# Interface mutations in a nanobody designed against a bacterial YgiT-type zinc finger domain-containing protein

Target sequence: MDCFHCKSKMVKGMAPFSADRNGYHISWESIPAWVCPQCGEVYFEEDEVNHIQKALEKIDLETVALTSGTASR

Starting nanobody sequence: DVQLVESGGGLVQAGGSLRLSCAASGFLFEVYPMYWGRQAPGKGREWVSGISPSGGHAAYASSVKGRFTISRDNAKNTLYLQMNNLKPEDTALYYCAKGSGKDPSEPAYWGQGTQVTVSS

Computed backbone of the complex, before any changes:
Amino acid sequence: MDCFHCKSKMVKGMAPFSADRNGYHISWESIPAWVCPQCGEVYFEEDEVNHIQKALEKIDLETVALTSGTASR
Amino acid sequence: DVQLVESGGGLVQAGGSLRLSCAASGFLFEVYPMYWGRQAPGKGREWVSGISPSGGHAAYASSVKGRFTISRDNAKNTLYLQMNNLKPEDTALYYCAKGSGKDPSEPAYWGQGTQVTVSS
């Protein structure tokens, strides 16, 4: 697997992921990813992306509930 | 549902500038490389520019290097193409594309495009 920009061979390793969403900030410090040894660019595989996306979708829903005075009693 | 919606095209005189936008939804935008391509009438698709997931690295076709700038705003799920010093040969339908999780060098999904017309 070659880096998009550097054309260097990417190395499987660990990388952080973080996101600023509406109403919260979240980070994972260490997720499996391909990392370019030359420029540090990170590519997550589809399985990791799916897990991240599912987590964010759930937290989005719970954040609405927490920050809305009308979501639940 | 992956959705890519391009905008910002139009008619411009040679030497002019345009800024294209691509609004993305339905996927985790910040972890995919993104691309701009174009297709002139009666011609095949031409790769124009690509940008890494972080936005830190960009690549350009030789025909546009020095005139076009790709960028992205991951907080707004938006891809941009600043086009300066436009020429009649830049006339085309411009479309954005989402990269693949398996092969970041290969576009996997295409927008419908926005028309750019450059008059002499």

The modelled site on the zinc finger protein had two main parts, with residues numbered sequentially along each chain. Target Phe17, Phe44 and the helical Val49 and Ile52 formed a hydrophobic patch, covered by Leu28, Glu30, Val31 and Tyr32 from the nanobody's first complementarity-determining region (CDR1). A target strand bearing Glu41 and Tyr43, together with loop residues Met1, Phe4, His5 and Cys39, met nanobody Pro33, Tyr35, much of CDR2 and Pro104 of CDR3. All structures and effects on binding described here were predicted by computation, and none was measured experimentally. Each mutant was built on the best design so far and compared with it.

1. Alanine in place of Pro53 and arginine in place of His57, both in CDR2, were expected to reduce affinity. The proline had rested against target Glu41 and Tyr43, and the histidine against target His5, Cys39 and Glu41. The mutant could not be placed reliably on the target, so its contacts offered no explanation. Neither mutation was kept.

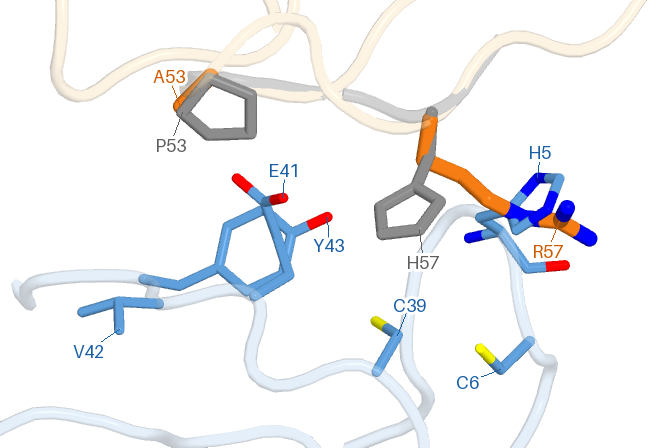
Arg57 and Ala53 laid onto the earlier design's pose near target His5, Cys39, Glu41 and Tyr43, with old side chains gray, new ones orange and target residues blue. In every panel, a dashed line is a polar contact in that particular model; only those that persist from model to model count as bonds in the text.

2. With leucine in place of Gly101 in CDR3, predicted affinity rose sharply. Glycine had only grazed target Phe44 and Glu45, whereas leucine lay against Glu46 and Val49 on the target helix. The added side chain probably filled vacant space and extended the cover over the hydrophobic patch. This mutant became the best design so far.

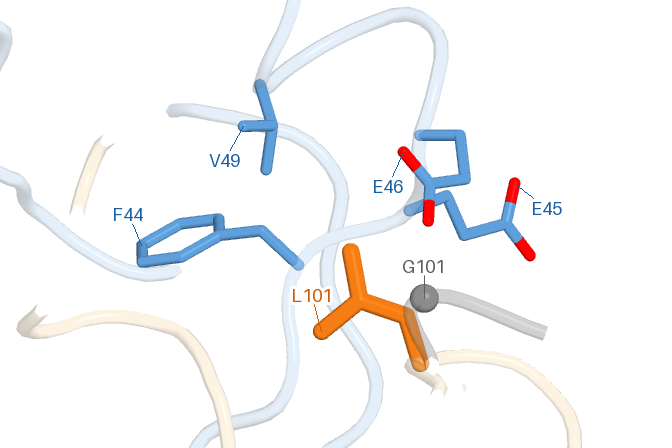
Leucine in place of Gly101, beside target Phe44, Glu45, Glu46 and Val49.

3. Arginine in place of Ser52, combined with threonine in place of His57 in CDR2, lowered predicted affinity. Arginine touched target Cys39 and Glu41 but lacked the serine's hydrogen bond to Glu41, and it formed no salt bridge despite its opposite charge. Threonine kept the histidine's contact with target His5 but lost Cys39. Either loss could have mattered, and the pair was dropped.

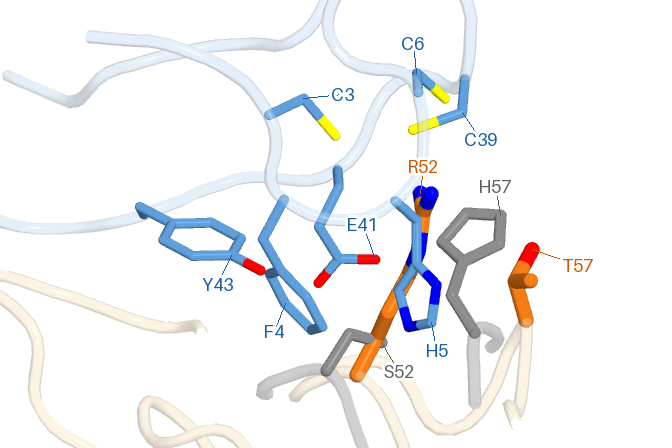
Arginine in place of Ser52 and threonine in place of His57, near target His5, Cys39 and Glu41.

4. Tyrosine in place of Pro53 was expected to reduce affinity greatly. Proline had fitted against Glu41 and Tyr43 of the target strand, and no dependable binding arrangement emerged for the mutant. The aromatic ring may have been too large for this close approach of CDR2 to the target. Proline stayed.

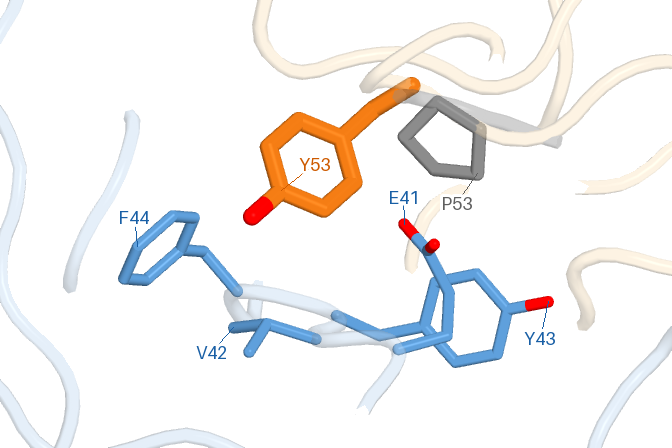
Tyrosine in place of Pro53, with target Glu41, Val42, Tyr43 and Phe44.

5. Phenylalanine in place of Tyr35 in CDR1 and alanine in place of Pro53 left predicted affinity essentially unchanged. Phenylalanine met target Phe4 as tyrosine had, suggesting that the hydroxyl was dispensable. Alanine only brushed target Glu41 and Tyr43, where proline had made firmer contact. This apparent tolerance of alanine pointed to Arg57 as the likelier liability in mutant 1, although the backgrounds differed. Neither mutation was carried forward.

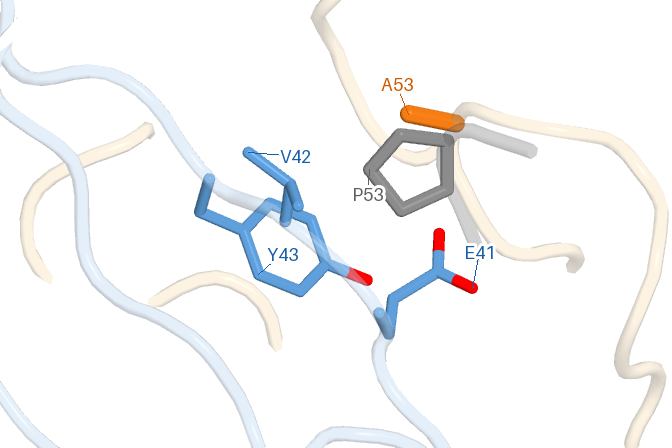
Alanine in place of Pro53, beside target Glu41, Val42 and Tyr43.

6. With tyrosine in place of Leu28 and leucine in place of Tyr35, predicted affinity fell steeply. These CDR1 positions had served different parts of the site, Leu28 nestling among target Phe17, Val49 and Ile52, and Tyr35 meeting target Phe4. Crowding at the first or loss of aromatic contact at the second was plausible, but the mutant's placement was too uncertain to tell. Both mutations were discarded.

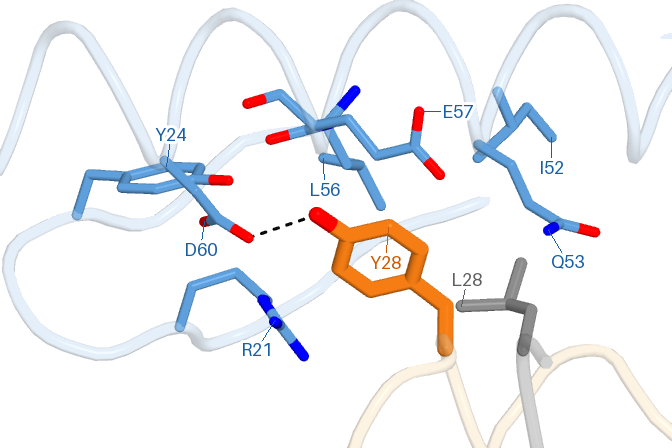
Tyrosine in place of Leu28, with target residues including Ile52, Gln53 and Leu56.

7. Valine in place of Ile51 and tyrosine in place of Ala58 made little difference to predicted affinity. Before and after mutation, these CDR2 positions scarcely reached target Phe4 and His5, respectively. They seemed too peripheral for either change in size to count, and the earlier residues were retained.

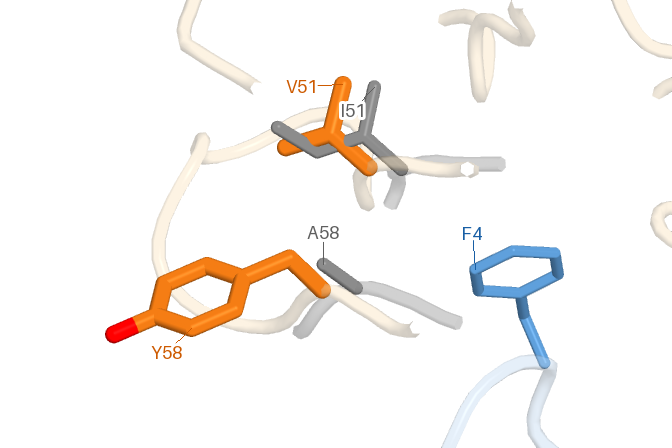
Valine in place of Ile51 and tyrosine in place of Ala58, shown with target Phe4.

8. A CDR1 mutant with glutamine in place of Phe27 and leucine in place of Glu30 had lower predicted affinity. Position 27 remained at the fringe of target Gln53, position 30 still lay against target Phe17, and nanobody Leu28 gained a contact with target Leu56. These contacts did not account for the decline, and the mutant was set aside.

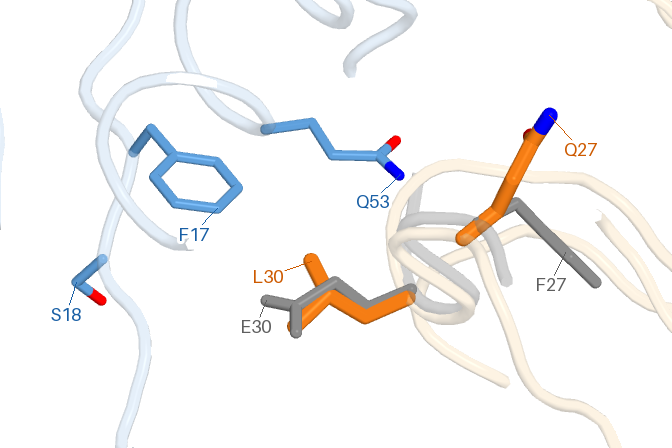
Glutamine in place of Phe27 and leucine in place of Glu30, near target Phe17, Ser18 and Gln53.

9. Glutamine in place of Glu30 in CDR1 and arginine in place of Gly55 in CDR2 were together expected to enhance affinity. Glutamine preserved the contact with target Phe17 and added a hydrogen bond to the backbone of target Ser18; its amide can donate such bonds, as a carboxylate cannot. Where glycine had made no lasting contact, arginine lay along target Gly40 and Glu41, hydrogen-bonded to the backbone of target Cys39, and bonded through its own backbone to Glu41. Either mutation or both could have supplied the gain, and both were carried forward.

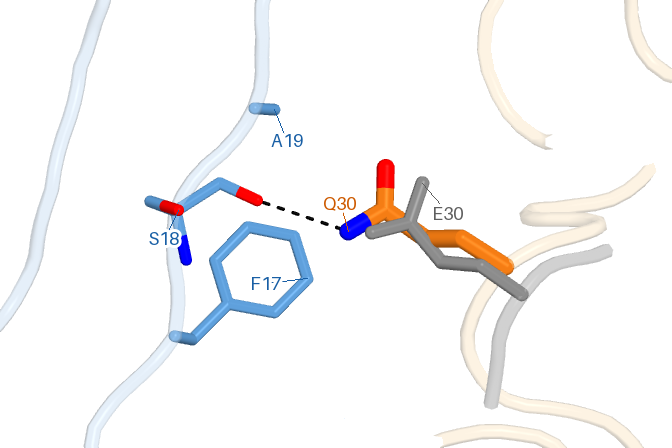
Glutamine in place of Glu30, beside target Phe17, Ser18 and Ala19.

10. Tryptophan in place of Pro53, with tyrosine in place of His57, caused a large fall in predicted affinity. Tryptophan exchanged the proline's contacts with target Glu41 and Tyr43 for contact with Val42 and a hydrogen bond to its backbone. Tyrosine retained target His5 but lost Cys39. Elsewhere, nanobody Pro33 parted from target Tyr43, while target Glu41 lost its packing with nanobody Ser52 and a hydrogen bond from Ser54. The added bulk probably displaced CDR2, in keeping with mutant 4, and the pair was rejected.

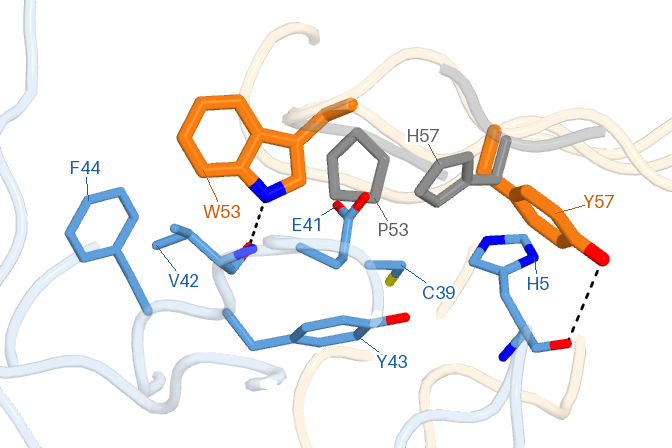
Tryptophan in place of Pro53 and tyrosine in place of His57, with target His5, Cys39, Glu41, Val42 and Tyr43.

11. Proline in place of Phe27 in CDR1 and isoleucine in place of Lys102 in CDR3 were expected to reduce affinity severely. Nanobody Pro27 and Leu28 both gained contact with target Gln53, and position 102 still hardly reached target Met1. Nanobody Pro33, however, lost its contact with target Tyr43. The new proline may have reshaped CDR1, but its effect could not be separated from that of removing the lysine. Neither mutation was retained.

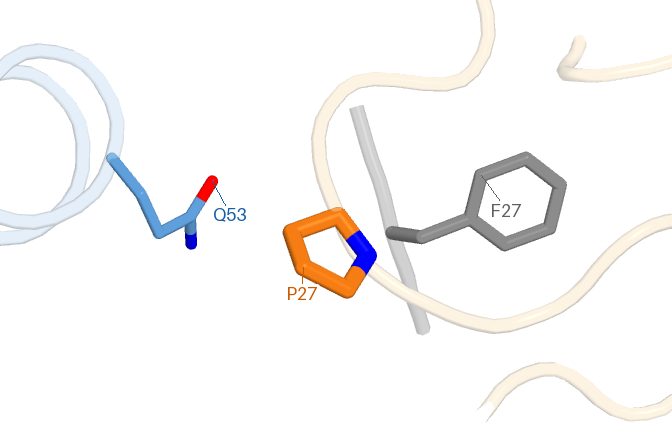
Proline in place of Phe27, next to target Gln53.

12. When threonine stood in place of Val31 in CDR1 and serine in place of Leu101 in CDR3, predicted affinity fell. Threonine kept the valine's contacts with target Phe17 and Val49 but lost Phe44. Serine touched target Glu45 and hydrogen-bonded to the backbone and side chain of Glu46, but gave up the leucine's contact with Val49. The new polar bonds apparently did not repay the lost hydrophobic cover, so Val31 and Leu101 remained.

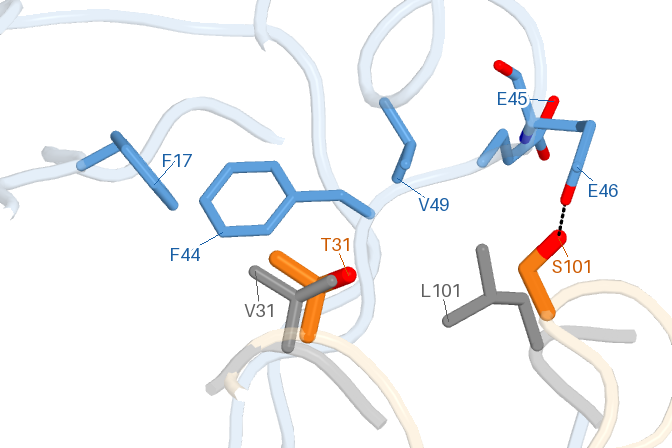
Threonine in place of Val31 and serine in place of Leu101, among target Phe17, Phe44, Glu45, Glu46 and Val49.

13. Threonine in place of Pro33 in CDR1 raised predicted affinity. Proline had simply leaned on target Tyr43, whereas threonine hydrogen-bonded to it and also met target Phe4. A small side chain offering both a hydroxyl and a methyl group probably suited this partly polar, partly aromatic surface. The mutation joined the best design so far.

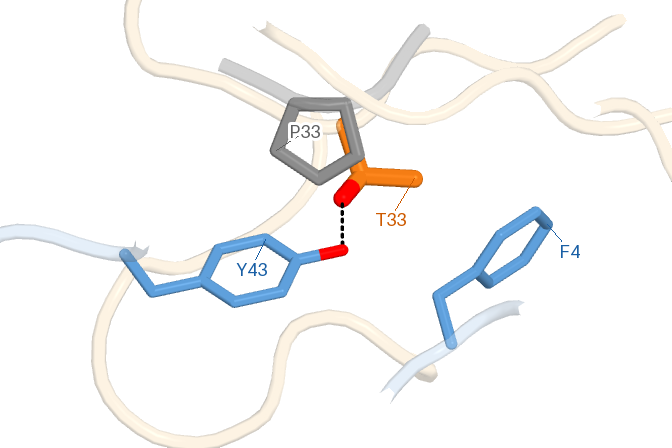
Threonine in place of Pro33, with target Phe4 and Tyr43.

14. Valine in place of Ala59 in CDR2 had no appreciable effect on predicted affinity. Both residues rested on target Phe4, and the larger one found no additional partner. Alanine was kept.

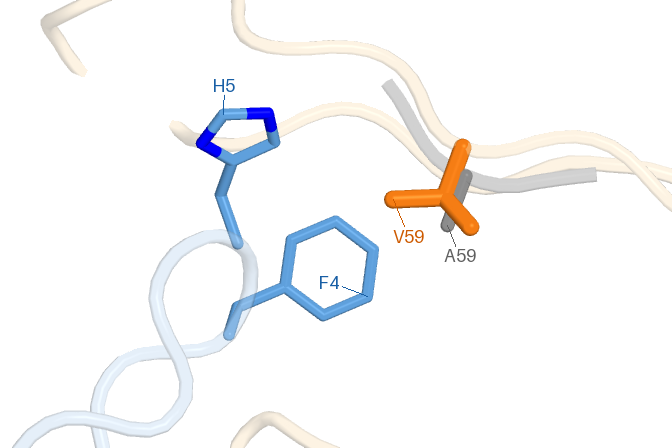
Valine in place of Ala59, near target Phe4 and His5.

15. Glutamate in place of Leu101 was expected to reduce affinity. The new CDR3 side chain still touched target Glu46, but it brought two negative charges close together and no longer reached target Val49. Repulsion and lost hydrophobic contact probably both contributed, the latter echoing mutant 12. Leucine was retained.

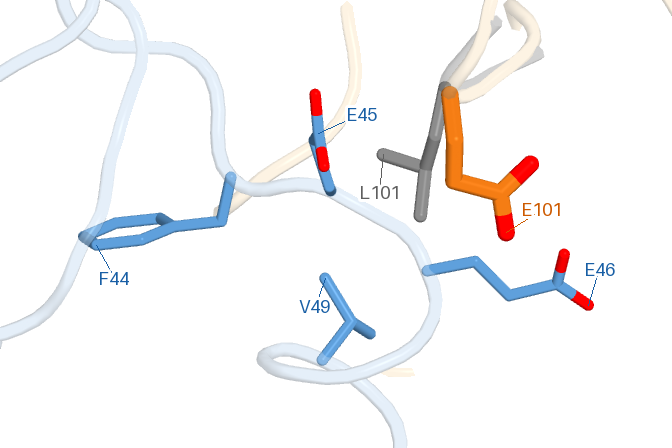
Glutamate in place of Leu101, beside target Phe44, Glu45, Glu46 and Val49.

16. With tyrosine in place of Phe27 in CDR1 and phenylalanine in place of Gly50 in CDR2, predicted affinity declined. Position 27 stayed marginal to target Gln53. Phe50 settled against target Phe4, which glycine had only skimmed, and nanobody Ser105 also gained contact with it. However, the hydrogen bond from nanobody Thr33 to target Tyr43 disappeared. The new ring at position 50 may have disturbed that bond, although neither mutation was tested alone. Both were dropped.

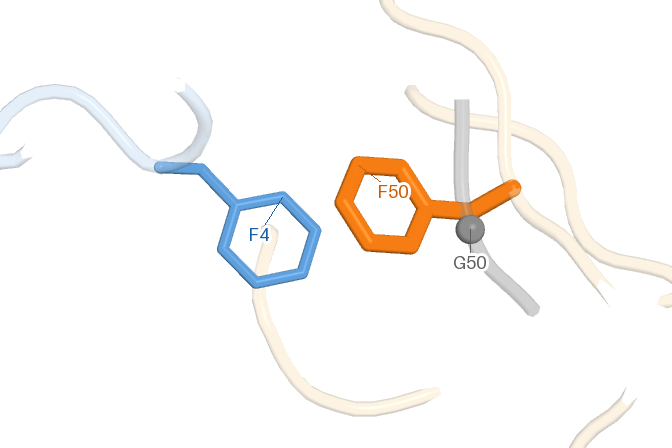
Phenylalanine in place of Gly50, next to target Phe4.

Mutant 13 ranked highest overall, carrying glutamine in place of Glu30, threonine in place of Pro33, arginine in place of Gly55 and leucine in place of Gly101. Its predicted affinity was far above that of the starting nanobody, and its interface was modelled with moderate confidence.

Final nanobody sequence: DVQLVESGGGLVQAGGSLRLSCAASGFLFQVYTMYWGRQAPGKGREWVSGISPSRGHAAYASSVKGRFTISRDNAKNTLYLQMNNLKPEDTALYYCAKGSLKDPSEPAYWGQGTQVTVSS

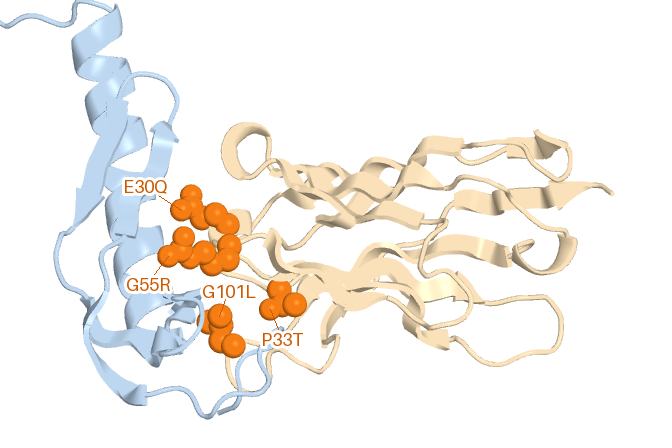
The whole final complex, with the target pale blue, the nanobody pale orange and the side chains that differ from the start as orange spheres.

Taken together, the predictions favored aliphatic side chains over the target's hydrophobic patch. Nanobody Leu28, Val31 and Leu101 converged on target Val49, and the evidence was clearest for Leu101, which outranked both glycine and glutamate in single mutants. At the edge of this patch, the favored design used nanobody Gln30 to combine contact with target Phe17 and a hydrogen bond to the target backbone.

Around target Glu41, the predictions favored a close-fitting CDR2, with hydrogen bonds from Ser52, Ser54 and Arg55, a compact residue at position 53, and His57 against target His5 and Cys39. Support for Gln30 and Arg55 applied only to the pair. Near target Phe4 and Tyr43, the preferred arrangement had a small hydrogen-bonding threonine at nanobody position 33 and an aromatic ring at position 35. Nanobody Pro104 also met target Met1 and Tyr43 but was never varied.

The predictions argued most directly against a bulky aromatic residue at nanobody position 53 and a negative charge at position 101. Paired mutations also suggested caution in replacing Phe27, Leu28, Val31, Ser52 or His57, or in enlarging Gly50. Extra contacts alone did not ensure higher predicted affinity, which fell in several mutants that gained them while giving up established interactions with target Glu41, Tyr43 or Val49.